# Tuning a nanobody against a DUF2141 protein

The target is a DUF2141 domain-containing protein from Alteromonadales, possibly just one domain of it: MNKLQGLMFASMTLMATAAVADEGHELTVVVTGVSSAEGNIRAVLCQEDEQFPNVCEIRQVVPAAEGTVKIVFPDIPAGEYAFAAFHDANDDQRLNFSQNGMPAEGLIFSQDAMGRMGPPNFQDSAFELTDDQRILAAARYFE

The starting binder is a 113-residue nanobody: DVQLQASGGGSVQAGGSLRLSCVASQNLSIFSALGWYRQVPGSQRERVALIYLDDTLYAGSVEGRFTISRDNAKNSIYLQMNNLKPEDSAVYYCRAYDKRIYWGQGTQVTVSS

The two are predicted to dock like this:
Amino acid sequence: MNKLQGLMFASMTLMATAAVADEGHELTVVVTGVSSAEGNIRAVLCQEDEQFPNVCEIRQVVPAAEGTVKIVFPDIPAGEYAFAAFHDANDDQRLNFSQNGMPAEGLIFSQDAMGRMGPPNFQDSAFELTDDQRILAAARYFE
Amino acid sequence: DVQLQASGGGSVQAGGSLRLSCVASQNLSIFSALGWYRQVPGSQRERVALIYLDDTLYAGSVEGRFTISRDNAKNSIYLQMNNLKPEDSAVYYCRAYDKRIYWGQGTQVTVSS
């Protein structure tokens, strides 16, 4: 007489499948809608206690390409980040503005964030990095 | 290959001062950012101070007490820590950025009440 014991798989005494602390992750930002291959895409990856989007430690510069550009940030600690970039088409390393005060160059923000009276704040653009990750962000041009 | 060597940690009583040093194996001009981070057991490393080219950034908890600086001739960055508090006790790491993150070895700072 074999008694099947009821399987109490409340074995939620799981070993801590703790998030991998201190290991770096690869973040790939796929920038879409880039209008031309002129110049470079200049990007920052910021944490909340930095000065998003202007003054942040982690930066990348990649050649522009029409359509889609991938920007890779290797070895990034887990945490909360915001991404910003601009299409520096004239390659002067500065965000240029037109006569009406609007950006003259393409802007890119994570979460496709938009500001009310200027650039979005960190919270509007924020995302969590917990593993190797790919995010999309669309370039926006002002005329 | 980039190497960063931090030193200058130690034990001090509250209200005291320490100066941390970090020597880079390469010219500091290749880095777009240089900084100091700290870690207490069980927590992630947190930023303490950061130099960009023309700017500095401090954690709110250390602003006015800590000063980051650099000496390009010695390939060194420094953290002057004044008016130390017990909550400043941590392992301190220097960090440099050029296309990727480079970490130094930690140096222990212990502040006793």
């Amino acid at each position: 007489m074999n008694k099947l014991q009821g399987l109490m798989f409340a074995s939620m005494t799981l070993m801590a499948t703790a998030a991998v602390a201190d290991e770096g992750h690869e973040l790939t930002v796929v920038v879409t809608g880039v209008s031309s291959a002129e110049g470079n895409i200049r990007a920052v990856l910021c944490q909340e206690d930095e000065q998003f989007p202007n003054v942040c430690e982690i930066r990348q510069v990649v050649p522009a390409a029409e359509g889609t550009v991938k920007i890779v940030f290797p070895d990034i600690p887990a945490g909360e980040y915001a991404f910003a970039a601009f299409h520096d088409a004239n390659d002067d390393q500065r965000l240029n503005f037109s006569q009406n005060g609007m950006p003259a160059e393409g802007l890119i923000f994570s979460q496709d964030a938009m500001g009310r009276m200027g650039p979005p704040n960190f919270q509007d653009s924020a995302f969590e990095l917990t593993d190797d990750q790919r995010i999309l962000a669309a370039a926006r041009y002002f005329e | 290959d980039v190497q960063l060597q931090a030193s200058g940690g130690g034990s001090v009583q509250a209200g005291g001062s320490l100066r941390l040093s970090c020597v880079a194996s390469q010219n500091l001009s290749i880095f777009s950012a240089l900084g100091w981070y700290r870690q207490v057991p069980g927590s992630q490393r947190e930023r303490v101070a950061l130099i960009y080219l023309d700017d500095t950034l401090y954690a709110g908890s250390v602003e006015g007490r800590f000063t980051i600086s650099r000496d390009n001739a010695k390939n060194s960055i420094y953290l002057q820590m004044n008016n130390l508090k017990p909550e400043d006790s941590a392992v301190y790491y220097c960090r440099a950025y050029d296309k990727r993150i480079y970490w130094g070895q930690g140096t222990q700072v212990t502040v006793s009440s």

Residues are numbered sequentially along each chain, not by an antibody scheme. All structures and outcomes here come from computation, not experiment.

The site combines acidic target loops, bearing Asp49, Glu50 and Glu57 alongside nonpolar Val55, Cys56 and Ile58, with strand residues Arg59, Gln60 and Phe73 to Pro77. At the start, binder Ala33, Tyr37, Leu50, Tyr52 and Arg95 surround target Glu57. Binder Arg47 forms salt bridges with target Asp49 and Glu50, while the binder's CDR3 loop reaches the strands. Each round mutates the baseline, meaning the best design so far.

## Round 1

The model suggests that mutating binder Tyr52 to Ile, in CDR2, leaves affinity much higher than before. The tyrosine's hydrogen bonds to target Glu50 and the Val55 backbone disappear, but isoleucine still rests against target Val55, Cys56 and Glu57. Binder Asp55 and Leu57 now reach target Val55, and Leu57 also meets target Gln51. The smaller side chain probably lets its neighbours settle closer. This becomes the baseline.

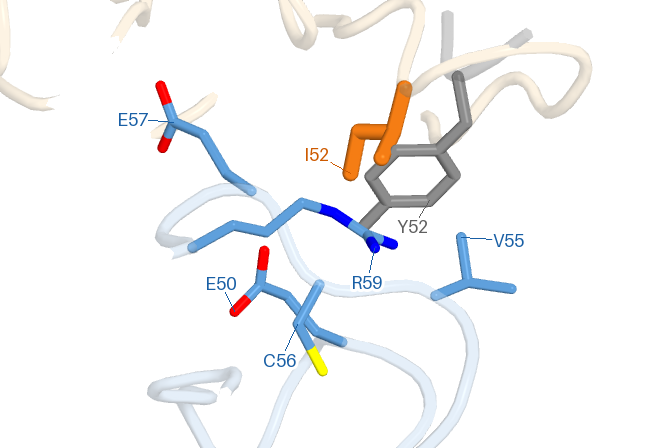
Binder Tyr52 (gray) to Ile (orange), with target Glu50, Val55, Cys56 and Glu57 in blue. These views use one predicted model apiece and draw its polar contacts as dashes; the text goes by what most predictions agree on, which may be fewer bonds.

## Round 2

Carrying Leu57 to Ile in CDR2 and Tyr97 to Trp in CDR3, the binder forms a weaker predicted interaction than the baseline. Binder Ile57 only grazes target Glu50, Gln51 and Val55, where leucine was packed. Tryptophan gains target Phe73 and Ile76 but loses Glu57, and binder Ile101 picks up target Pro77. Either loss could matter, and the baseline stands.

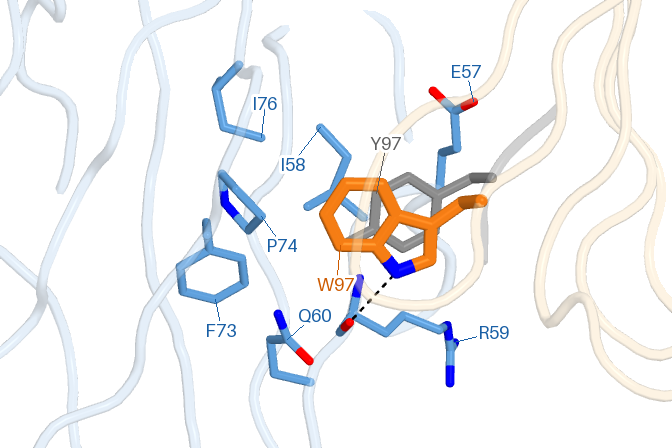
Binder Tyr97 to Trp, near target Glu57, Ile58, Phe73 and Ile76.

## Round 3

With binder Tyr97 to Trp alone, affinity is expected to decrease. Both rings lie against target Ile58 and Arg59, and the hydrogen bond to the Arg59 backbone persists. Tryptophan adds target Gln60, Phe73 and Ile76 while giving up Glu57, so touching more residues need not help. The baseline keeps tyrosine.

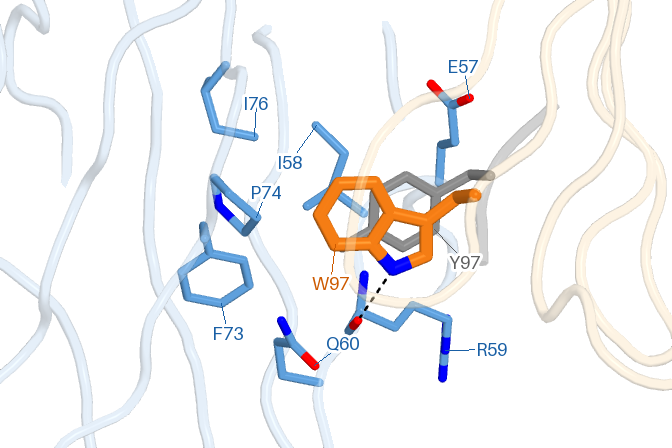
Binder Tyr97 to Trp, with target Glu57 to Gln60, Phe73 and Ile76.

## Round 4

The binder variant combining Leu53 to Gly, Tyr97 to Trp and Lys99 to Gln is predicted to bind more strongly. In CDR2, glycine drops a faint contact with target Arg59. In CDR3, tryptophan again trades target Glu57 for Phe73 and Ile76, and glutamine keeps the backbone hydrogen bond to target Gln60. Since tryptophan alone hurt, one or both partners presumably compensate, though the contacts do not show how. All three carry forward.

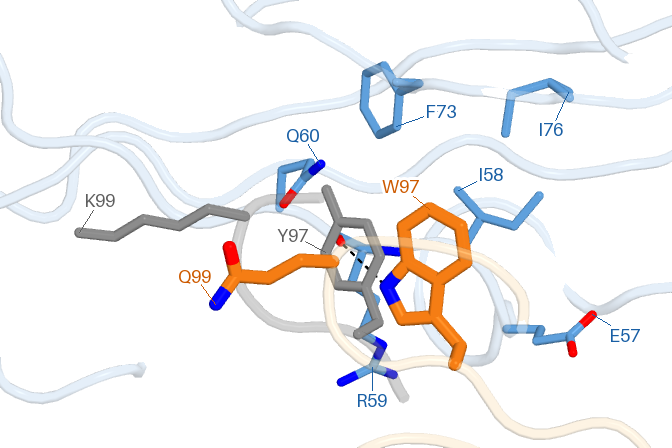
Binder Tyr97 to Trp and Lys99 to Gln, beside target Ile58, Arg59 and Gln60.

## Round 5

The model suggests that binder Leu50 to Glu with Arg100 to Val leaves affinity far lower. No reliable arrangement of the complex emerges. In the baseline, the CDR2 leucine touches target Glu57 and the CDR3 arginine pairs with target Asp75. Placing acid against acid while removing a salt bridge plausibly explains the drop. Neither is kept.

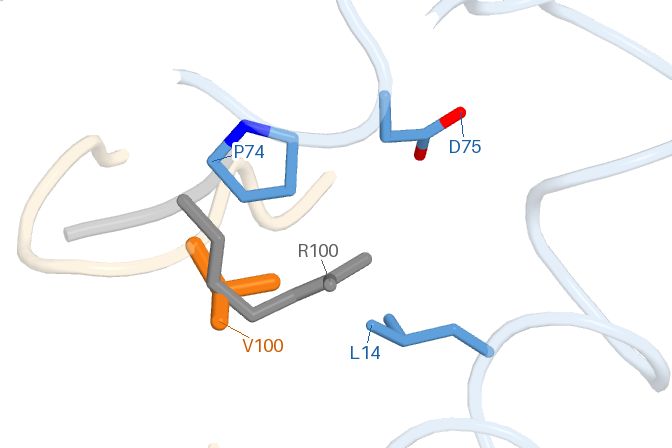
Binder Arg100 to Val, overlaid on the earlier pose, near target Pro74 and Asp75.

## Round 6

Carrying Asp98 to Leu and Ile101 to Phe in CDR3, the binder forms a stronger predicted interaction. Phenylalanine lies against target Glu57 and Ile58, whereas isoleucine met Pro77. Binder position 98 makes no lasting contact either way, although shedding negative charge near an acidic site may help. The credit cannot be divided, and both join the baseline.

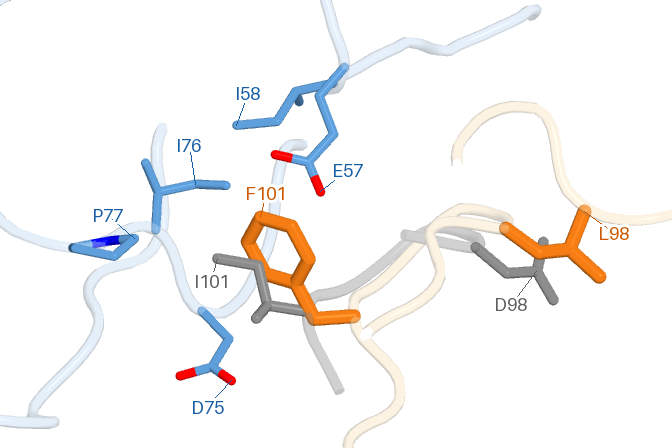
Binder Ile101 to Phe and Asp98 to Leu, with target Glu57, Ile58 and Pro77.

## Round 7

With binder Ile52 to Glu, Trp97 to Phe and Phe101 to Pro, affinity is expected to fall sharply. The binder can no longer be placed with confidence. Glutamate would bring negative charge to target Val55, Cys56 and Glu57, while the CDR3 mutations would shrink the cover over target Ile58. The baseline is unchanged.

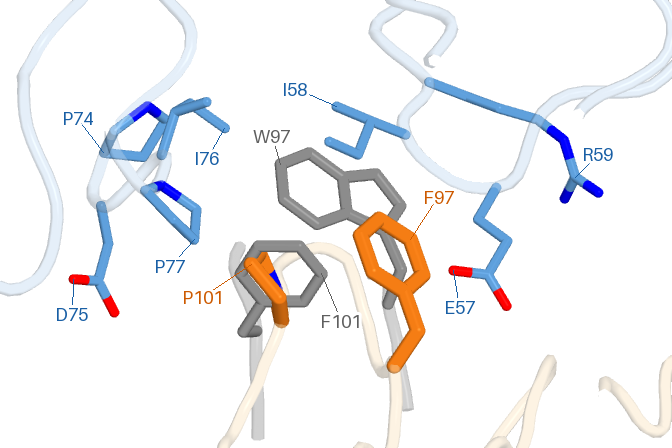
Binder Trp97 to Phe and Phe101 to Pro, near target Glu57, Ile58 and Ile76.

## Round 8

The binder variant with Trp97 to Tyr and Gln99 to Gly is predicted to bind much more weakly. Tyrosine regains target Glu57 and loses Ile76, while glycine preserves the backbone bond to target Gln60. These contacts explain little. Tyrosine was preferred in round 3, so glycine may be loosening the loop, or the altered CDR3 may now suit tryptophan. Both mutations are dropped.

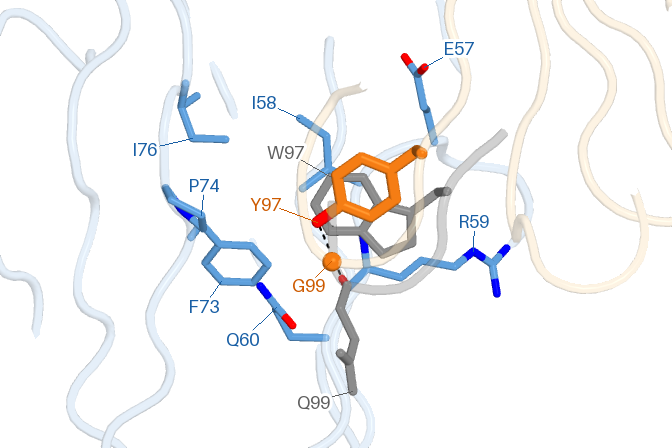
Binder Trp97 to Tyr and Gln99 to Gly, beside target Glu57, Gln60 and Ile76.

## Round 9

The model suggests that binder Arg95 to Lys, in CDR3, leaves affinity far lower. The salt bridge to target Glu57 survives, but the binder shifts position. Charge alone seems insufficient: arginine's flat, branched tip may set a hydrogen-bonding geometry that lysine cannot reproduce. Arginine stays.

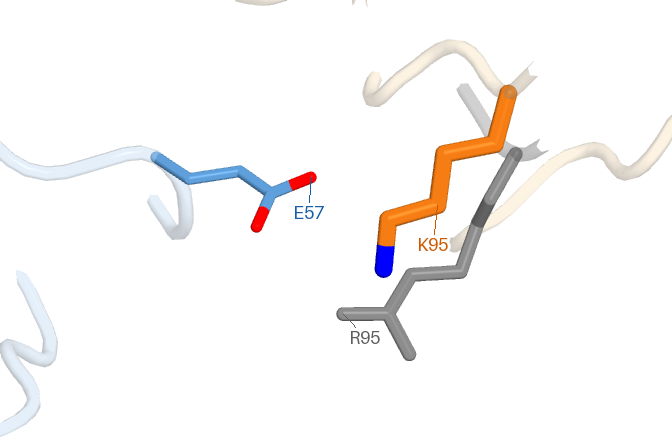
Binder Arg95 to Lys, with target Glu57.

## Round 10

Carrying Ser32 to Thr in CDR1 and Leu57 to Ile, the binder roughly matches the baseline in predicted strength. Threonine, like serine, only brushes target Glu57 and Arg59. Isoleucine holds target Glu50 but releases Gln51 and Val55, apparently at little net cost. Neither is adopted.

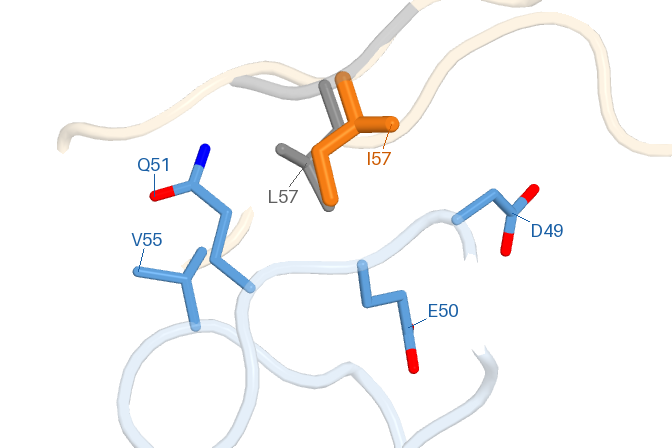
Binder Leu57 to Ile, near target Glu50, Gln51 and Val55.

## Round 11

With binder Ile52 to Met, Asp55 to Met and Leu57 to Ile, affinity is expected to drop steeply. The modelled complex is too uncertain to assign contacts. All three original CDR2 residues touch target Val55, so long, flexible methionines may crowd that patch. The baseline holds.

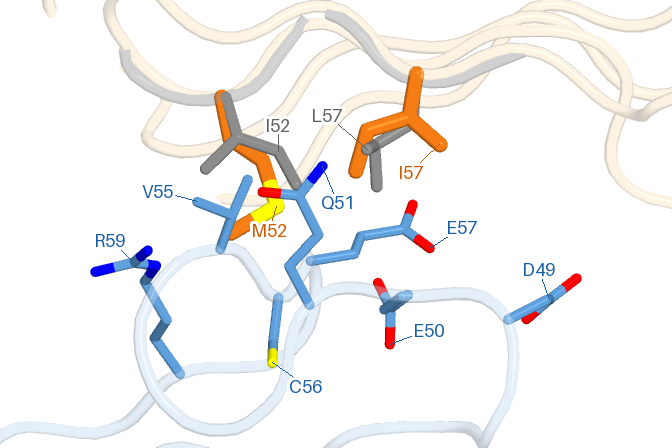
Binder Ile52 to Met and Leu57 to Ile, overlaid on the earlier pose, near target Glu50 and Val55.

## Round 12

The binder variant with Ser32 to Arg and Ile52 to Pro is predicted to bind more weakly. Arginine gains packing against target Arg59 and a hydrogen bond to Gln60. Proline retains target Val55 and Cys56 but loses Glu57. That loss, or proline's backbone constraint, may outweigh the additions. Neither carries forward.

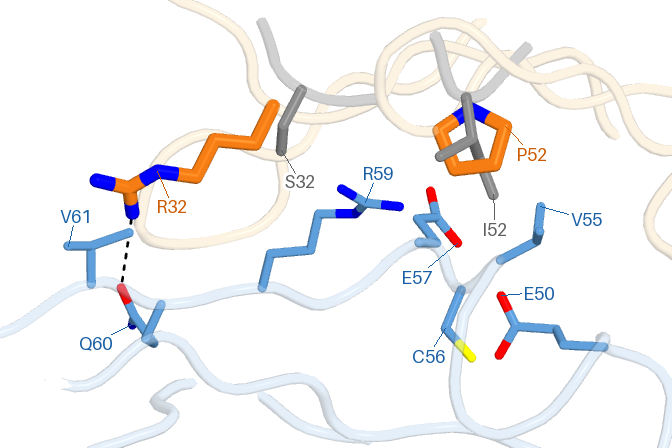
Binder Ile52 to Pro and Ser32 to Arg, with target Val55, Glu57, Arg59 and Gln60.

## Round 13

The model suggests that binder Leu57 to Met with Arg95 to Glu leaves affinity much lower. No dependable binding position is found. Charge reversal is the likelier culprit, since it would turn the salt bridge with target Glu57 into repulsion, but methionine is not tested separately. Both are discarded.

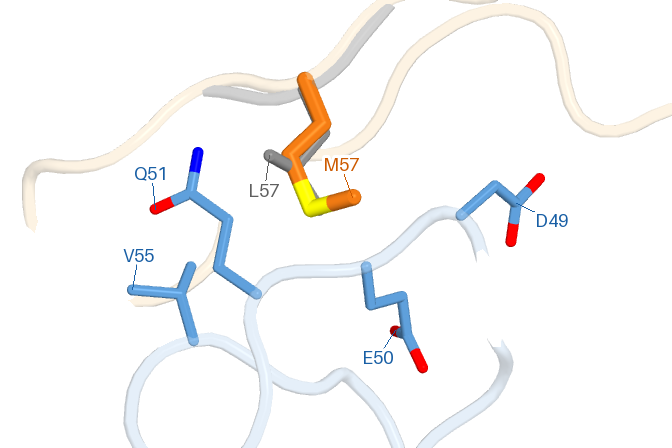
Binder Leu57 to Met, overlaid on the earlier pose, beside target Glu50, Gln51 and Val55.

## Round 14

Carrying Leu50 to Ile and Asp55 to Asn in CDR2, the binder forms a stronger predicted interaction. These positions still touch target Glu57 and Val55, respectively, and binder Phe101 gains target Asp75. A better-fitting branch or less negative charge beside the acidic loops could be responsible. Both enter the baseline.

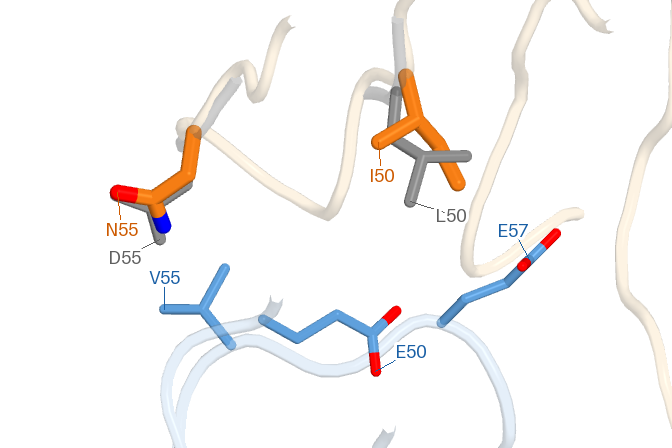
Binder Leu50 to Ile and Asp55 to Asn, with target Glu50, Val55 and Glu57.

## Round 15

With binder Ile50 to Tyr, Leu57 to Val and Trp97 to Glu, affinity is expected to decrease greatly. The binder's placement becomes uncertain. Tyrosine may crowd target Glu57, valine may fall short of target Glu50 and Gln51, and glutamate would replace a ring with a charge against target Ile58 and Ile76. None is kept.

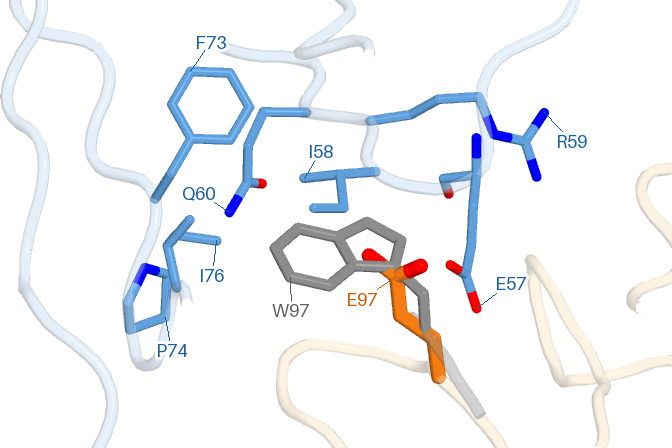
Binder Trp97 to Glu, near target Ile58, Arg59 and Ile76.

## Round 16

The binder variant with Ser32 to Asn and Phe101 to Asn is predicted to bind far more weakly. It yields no trustworthy complex. Serine had only marginal contacts, so losing the ring against target Glu57, Ile58 and Asp75 seems the likelier cause. The baseline remains.

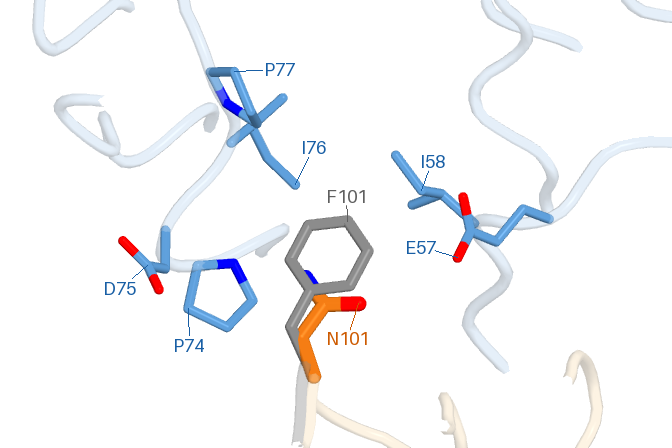
Binder Phe101 to Asn, overlaid on the earlier pose, with target Glu57, Ile58 and Asp75.

## What this target wants

The best design comes from round 14 and is predicted to bind far better than the start, with a confidently modelled interface. It carries Ile50, Ile52, Gly53, Asn55, Trp97, Leu98, Gln99 and Phe101.

Its sequence is: DVQLQASGGGSVQAGGSLRLSCVASQNLSIFSALGWYRQVPGSQRERVAIIIGDNTLYAGSVEGRFTISRDNAKNSIYLQMNNLKPEDSAVYYCRAWLQRFYWGQGTQVTVSS

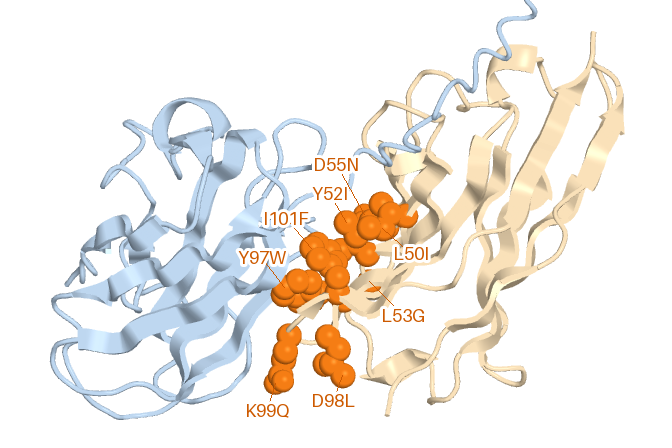
The final complex, with the target pale blue, the binder pale orange and mutated side chains as orange spheres.

The predictions favor enclosing target Glu57 with both polar and nonpolar partners. Binder Arg95 and Arg47 supply salt bridges, Tyr37 a hydrogen bond, and Ala33, Ile50, Ile52 and Phe101 the packing. Framework Arg47, never varied, also pairs with target Asp49 and Glu50.

The clearest preferences, each isolated by a single mutation, are arginine over lysine at binder position 95 and compact, hydrophobic isoleucine over tyrosine at 52. Combined mutations suggest keeping aromatic rings at binder positions 97 and 101 over target Ile58, although tryptophan at 97 is favored only alongside other changes.

The predictions disfavor designs with acids at binder positions 50, 52, 95 or 97, proline at 52 or 101, or glycine at 99. Each of these appears only in combination, so its individual cost remains an inference.